A helical minibinder against a YabP/YqfC family sporulation protein

The starting design is an 80-residue minibinder that lays its first and third helices against strands of a YabP/YqfC family sporulation protein from Erysipelotrichaceae.

Target sequence: MITMKRDQLMIEQYRRIRRAQSDQVEVEMEGYVLIIEGSDLVMQAMTKDEILLQGSLRCVRVAADAQ

Starting design: SNFTPAEEEEREILLNFLLNPVLSILRKAAKKGKSSKLVKRLKGEAKKLIKKLRKSGLDAPEIHKKFLKFKKKAEAELAQ

A model of the two together, with the target as the first chain:
Amino acid sequence: MITMKRDQLMIEQYRRIRRAQSDQVEVEMEGYVLIIEGSDLVMQAMTKDEILLQGSLRCVRVAADAQ
Amino acid sequence: SNFTPAEEEEREILLNFLLNPVLSILRKAAKKGKSSKLVKRLKGEAKKLIKKLRKSGLDAPEIHKKFLKFKKKAEAELAQ
């Protein structure tokens, strides 16, 4: 599940982080990949299956889990 | 190692993702005229903590938790 609020993005039930840079974060989900684009992205909070990103969000895309 | 290859890759991605924003904060503090001794010390402490966390056997959430505690301390010292 994805929840967005101002400059925050909560991602629940993620499987693993595939990439994390200040302008792009890629998160593997069950059967798909989330691609978060923006600027000044940081990990505000993290649990085993939850990520809270903070930063200037430009877009969030869903991509196929085809590698 | 206690981690799968995918988990090791995630830990390395997280370590860099945590460190780079702190280095940016410290570079900005130096430009604002904060003490070069303070900035150099905090930079060294950040790099040492990342090195310690890499060897620690902690999973990604525990690494994040410990580094976040350091980041908050560093921000507070830079704010005085």

On helix 1, Glu10 and Ile13 meet the target's Arg16 to Ala20, while Phe17 lies on a largely nonpolar patch. On helix 3, Ala60, Pro61 and His64 cover the target's Met43 to Lys48. All structures here, and all verdicts on binding, are computed rather than measured. Each trial alters the incumbent, the best design so far, and is compared with it.

The binder's Glu10 touches the target's Arg16 and hydrogen-bonds to its Ile17 backbone; Phe17 contacts target Ala20, Gln21, Val25, Leu41, Val42, Met43 and Leu53. Do aspartate in place of Glu10 and methionine in place of Phe17 qualify as an improvement? They don't; predicted binding falls sharply, and no reliable pose emerges. A shorter acid may miss the backbone, or methionine may cover the patch poorly.

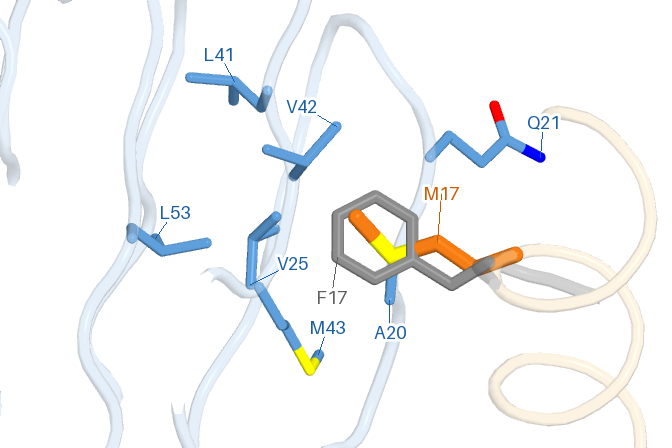
Methionine replacing Phe17 near target Ala20, Val25, Leu41 and Met43, with the old side chain gray, the new orange and target residues blue. Throughout, dashed lines are the polar contacts of just the one model drawn; some don't hold up in repeat predictions, and the text doesn't count them.

The binder's Ala6 grazes target Arg16, while His64 contacts target Met43, Ala45 and Met46 and hydrogen-bonds to the Met43 backbone. How do tyrosine in place of Ala6 and leucine in place of His64 affect the bound state? Its predicted stability is about the same, so the incumbent stays. Tyr6 rests on Arg16, and Leu64 keeps histidine's neighbours without the hydrogen bond. Gains and losses may cancel.

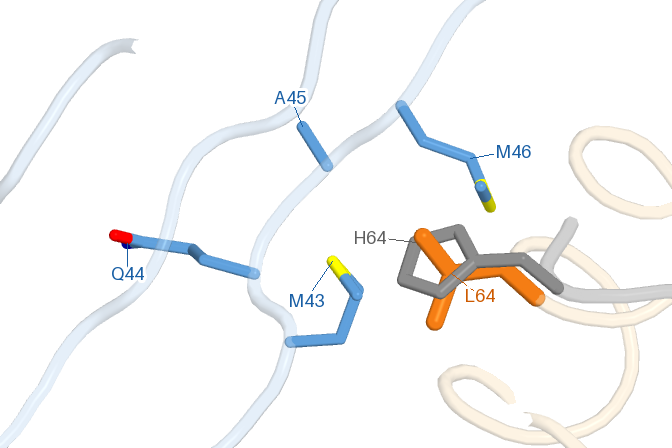
Leucine replacing His64 beside target Met43, Ala45 and Met46.

Is arginine in place of Glu10, the binder's link to target Arg16 and Ile17, a downgrade? Yes, a large predicted downgrade, with no trustworthy pose. A positive charge beside the target's arginine probably brings repulsion.

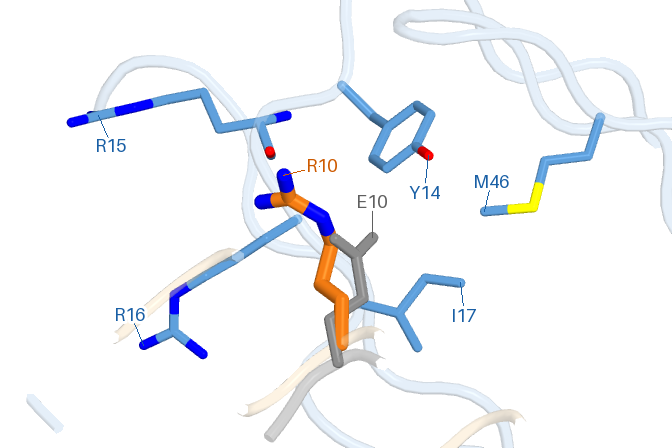
Arginine replacing Glu10, laid onto the earlier design's pose near target Arg16 and Ile17.

The binder's Ile13 lies against target Arg18, Arg19 and Ala20. Does leucine in place of Ile13 count as a gain? It doesn't; predicted binding goes down. Leu13 reaches only Arg18, suggesting that isoleucine's branch near the backbone fits this strand better.

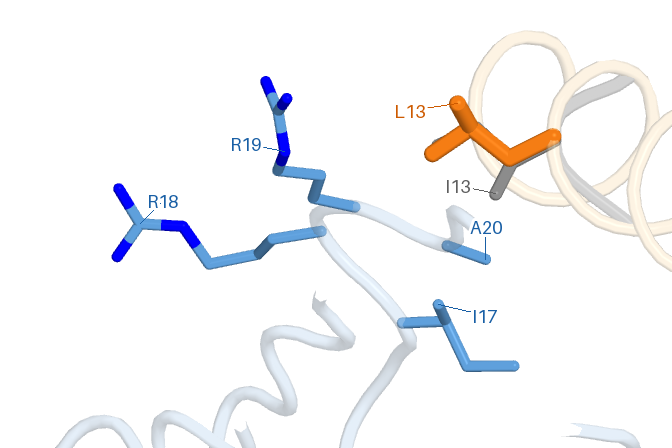
Leucine replacing Ile13 beside target Arg18, Arg19 and Ala20.

The binder's His64 sits on target Met43, Ala45 and Met46, while Glu75 has no steady target contact. What do leucine in place of His64 and leucine in place of Glu75 do to the complex? It is predicted to be stabilised, and both substitutions carry forward. Leu64 covers the same nonpolar residues, Leu75 stays off the interface, and Glu10 gains a hydrogen bond to target Tyr14. Leucine plausibly suits the methionines, but its earlier pairing was neutral, so neither substitution can take sole credit.

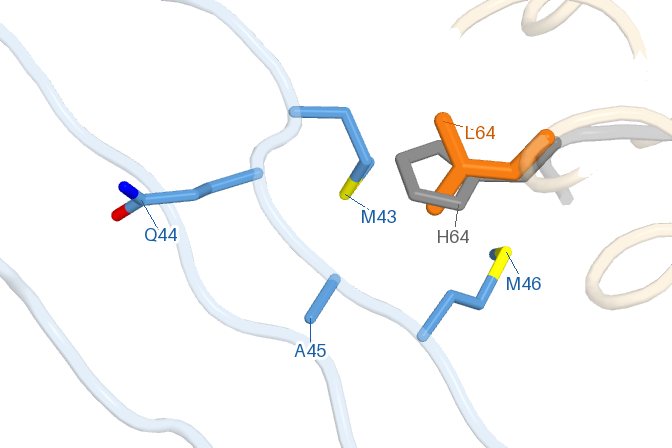
Leucine replacing His64 among target Met43, Ala45 and Met46.

In this incumbent, Leu14 only brushes target Met43 and Met46, and Ile63 makes no lasting contact. Are valine in place of Leu14 and methionine in place of Ile63 a step down? No, a predicted upgrade, and both are kept. Val14 settles against Met46 as Leu64 loses touch with it, and Met63 remains clear of the target. The smaller valine may fit better, though its effect is not isolated.

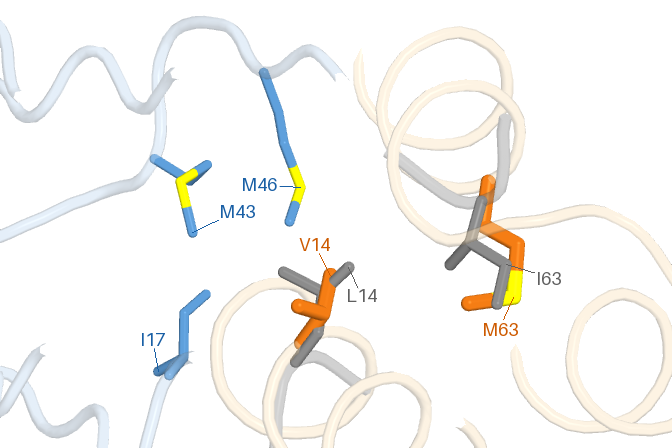
Valine replacing Leu14 and methionine replacing Ile63, with target Ile17, Met43 and Met46.

The binder's Pro61 rests on target Met46 and Thr47. Does glutamine in place of Pro61 earn a place? It doesn't; predicted binding drops steeply. Gln61 keeps both contacts and adds a hydrogen bond to the Thr47 backbone, although Glu10 loses its bond to target Tyr14. Proline's rigidity near the start of helix 3 may matter more than an added polar contact.

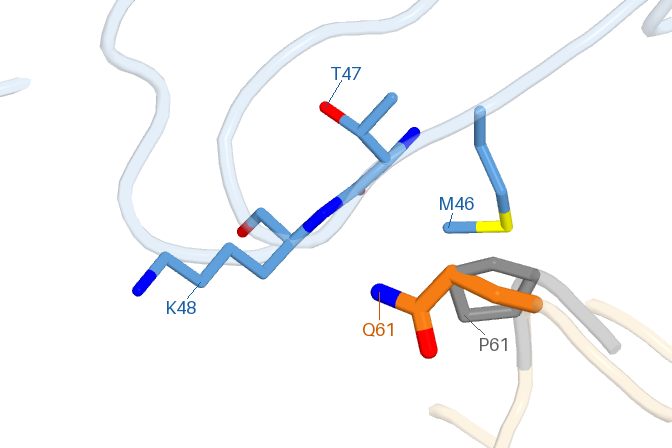
Glutamine replacing Pro61 beside target Met46 and Thr47.

The binder's Val14 touches target Met46, and Pro21 touches target Val42. How does the bound state respond to tryptophan in place of Val14 and valine in place of Pro21? It is strongly destabilised in the prediction, leaving no dependable pose. Tryptophan may be too bulky for this spot, but Val21 could also contribute.

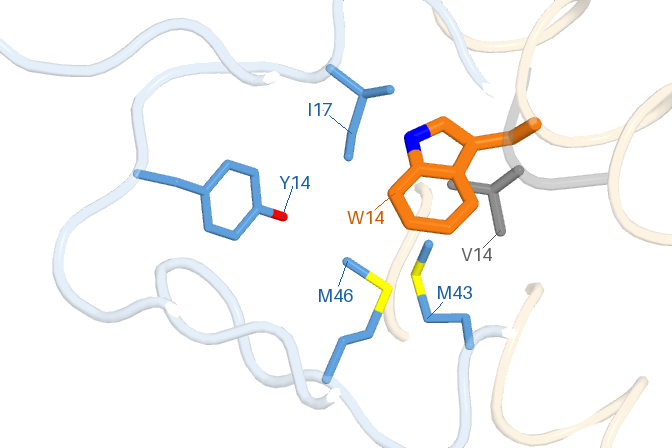
Tryptophan replacing Val14 near target Tyr14, Ile17, Met43 and Met46.

The binder's Glu10 now touches target Arg16 and hydrogen-bonds to target Tyr14 and the Ile17 backbone. Would leucine in place of Glu10 be a downgrade? Yes, a predicted downgrade. Leu10 lies against Ile17 and Met46, while Ile13 loses target Arg18, Arg19 and Ala20. Glutamate's polar contacts seem to hold helix 1 along this strand.

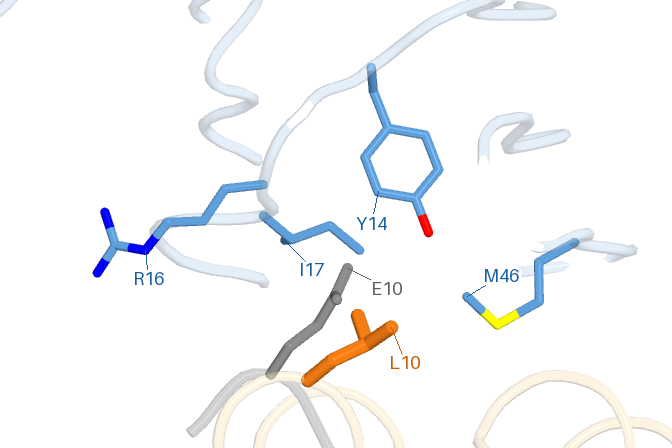
Leucine replacing Glu10 near target Tyr14, Arg16, Ile17 and Met46.

The binder's Ala60 contacts target Met46, and Leu64 contacts target Met43 and Ala45. Do arginine in place of Ala60 and lysine in place of Leu64 make the cut? They don't; predicted binding is much weaker. Arg60 hydrogen-bonds to target Tyr14 and the Lys48 backbone, and Lys64 to the target's Gln44 backbone. These bonds may not repay the cost of putting charges against methionines.

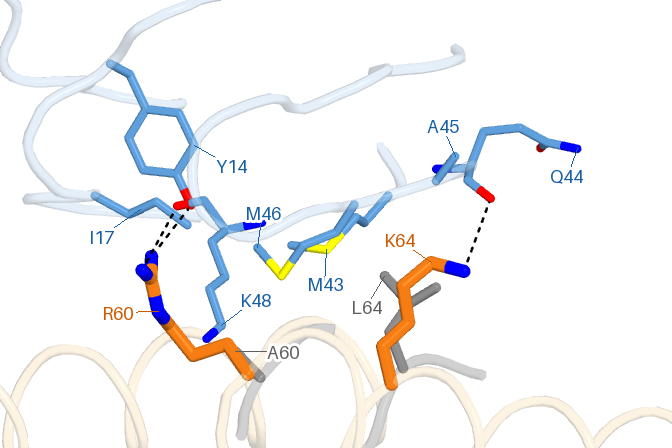
Arginine replacing Ala60 and lysine replacing Leu64, with target Tyr14, Gln44, Met46 and Lys48.

What is the impact of aspartate in place of Pro21, the binder's contact with target Val42? The modelled complex is stabilised, and this becomes the incumbent. Asp21 still touches Val42, the binder's Lys28 gains a salt bridge to target Asp40, and Leu64 regains Met46, though Phe17 loses target Val25 and Leu53. Removing a mid-helix proline may let helix 1 settle and bring Lys28 within reach.

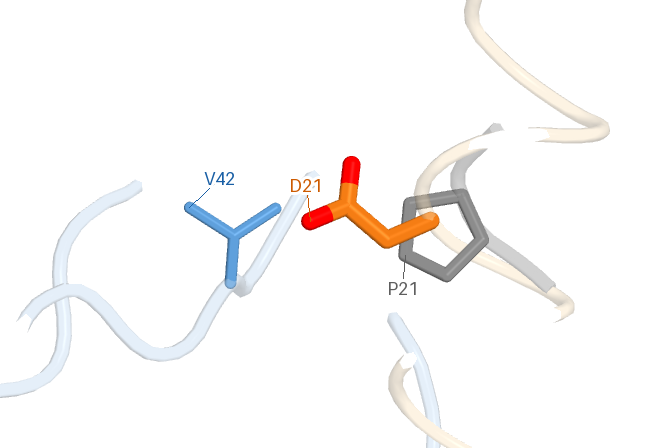
Aspartate replacing Pro21 beside target Val42.

The binder's Pro61 covers target Met46 and Thr47, and Leu64 covers target Met43, Ala45 and Met46. Are alanine in place of Pro61 and isoleucine in place of Leu64 a step backward? Yes, a large one in the prediction. Ala61 scarcely reaches Thr47, Ile64 only skims Met43, and Ala60 loses Met46. Helix 3 appears to lose its seat.

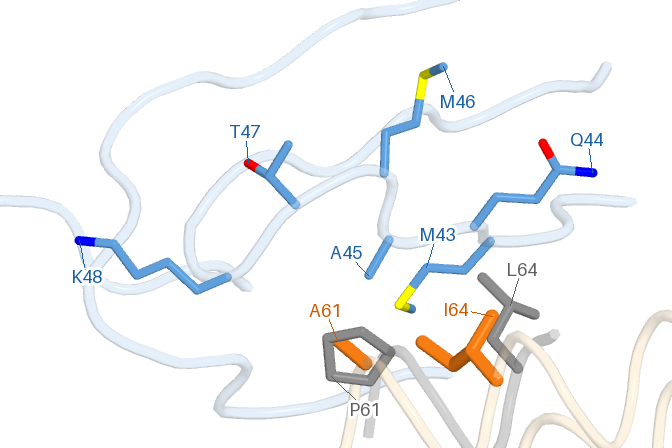
Alanine replacing Pro61 and isoleucine replacing Leu64, along target Met43 to Lys48.

The binder's Glu10 engages target Tyr14, Arg16 and Ile17, while Ile13 spans target Ile17 to Ala20. Do leucine in place of Glu10 and threonine in place of Ile13 qualify as a gain? They don't; predicted binding declines. Leu10 again meets Ile17 and Met46, and Thr13 touches only Ile17. Leu10 was already unfavorable alone, so threonine's share is unclear.

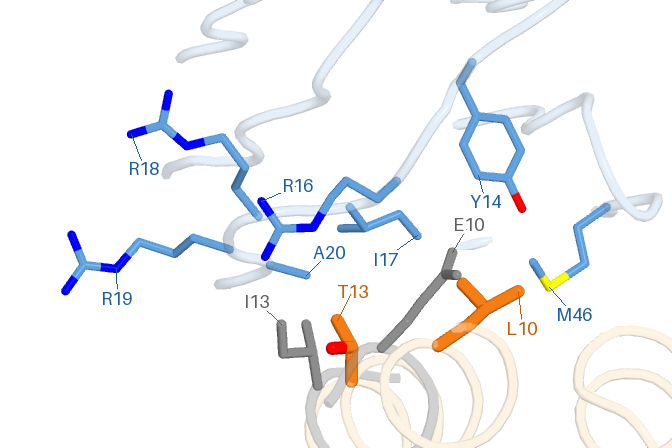
Leucine replacing Glu10 and threonine replacing Ile13, with target Arg16 to Ala20 and Met46.

How does asparagine in place of Ala60, which lies on target Met46, affect the bound state? It is predicted to be stabilised, and Asn60 is kept. Asn60 still touches Met46, while Glu10 loses its bond to target Tyr14 and Ile13 loses target Ile17. The contacts do not explain the gain, but they suggest the Tyr14 bond is dispensable.

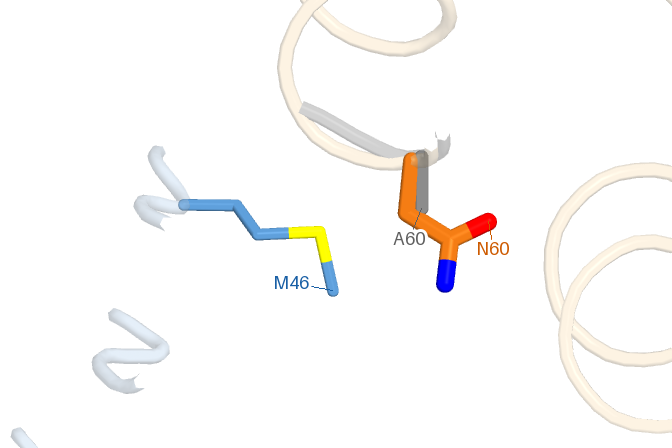
Asparagine replacing Ala60 beside target Met46.

The binder's Glu10 retains target Arg16 and its hydrogen bond to the target's Ile17 backbone. Should histidine in place of Glu10 be considered a downgrade? Yes, predicted binding is weaker. His10 makes the same contacts, though Ile13 loses target Ala20. The missing negative charge near Arg16 is a plausible cause.

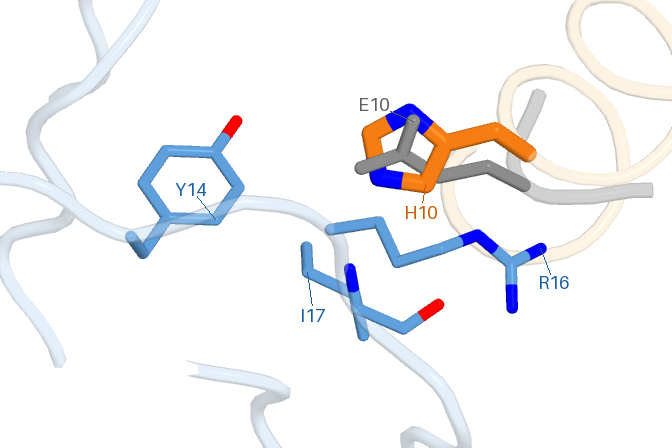
Histidine replacing Glu10 near target Tyr14, Arg16 and Ile17.

The binder's Asp21 touches target Val42, and Leu64 lies on target Met43, Ala45 and Met46. Are glutamine in place of Asp21 and asparagine in place of Leu64 worth keeping? They aren't; predicted binding falls a long way. Gln21 keeps Val42, while Asn64 touches Met46 and hydrogen-bonds to the Met43 backbone. Reduced nonpolar coverage at position 64 is a likely, though unisolated, cause.

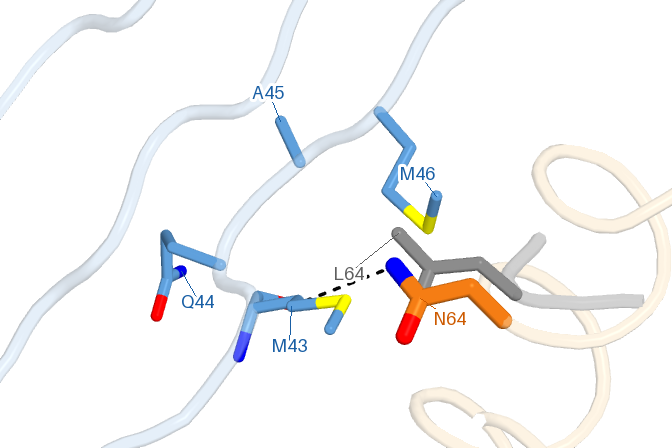
Asparagine replacing Leu64 near target Met43, Ala45 and Met46.

The binder's Glu10 holds target Arg16 and Ile17, and Pro61 meets target Met46 and Thr47. What do tryptophan in place of Glu10 and serine in place of Pro61 do to the complex? It is predicted to be greatly destabilised. Trp10 touches only Arg16, and Ser61 trades proline's packing for a hydrogen bond to the Met46 backbone. Either loss could be responsible.

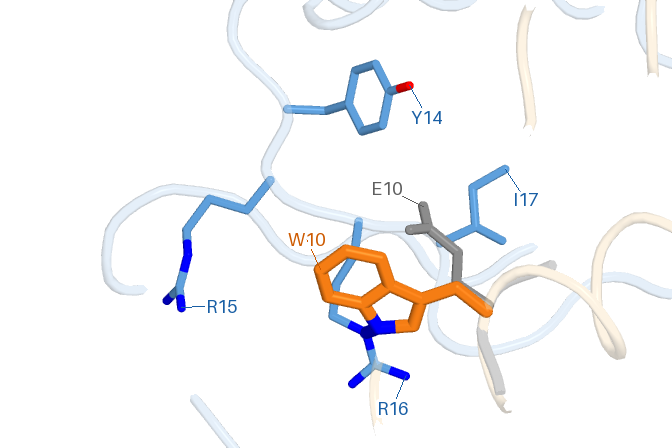
Tryptophan replacing Glu10 near target Tyr14, Arg16 and Ile17.

The best design overall carries Val14, Asp21, Asn60, Met63, Leu64 and Leu75. It has a confidently modelled interface and is predicted to bind far better than the start.

Final design: SNFTPAEEEEREIVLNFLLNDVLSILRKAAKKGKSSKLVKRLKGEAKKLIKKLRKSGLDNPEMLKKFLKFKKKALAELAQ

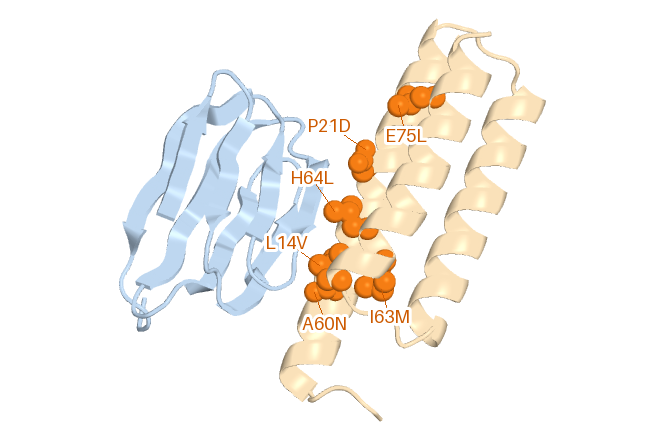
The whole final complex, with the target pale blue, the binder pale orange and side chains that differ from the start as orange spheres.

On helix 1, the predictions favor glutamate at position 10, beside target Arg16 and the Ile17 backbone, and isoleucine at 13, along target Arg18 to Ala20. Phe17 supplies broad packing around target Leu41 to Met43, though it is never varied alone. Aspartate is preferred to proline at 21, with Lys28 then pairing with target Asp40. A modest nonpolar residue appears to suit position 14.

On helix 3, the predictions favor asparagine over alanine at 60, proline at 61 and, on evidence from paired substitutions, leucine at 64, together covering target Met43, Ala45, Met46 and Thr47. They disfavor losing the glutamate at 10 or the proline at 61 and, less certainly, bulk at 14 or lysine, asparagine or isoleucine at 64. New hydrogen bonds to the target's backbone from Met43 to Lys48 repeatedly accompany weaker predicted binding, so close nonpolar fit looks the better priority there.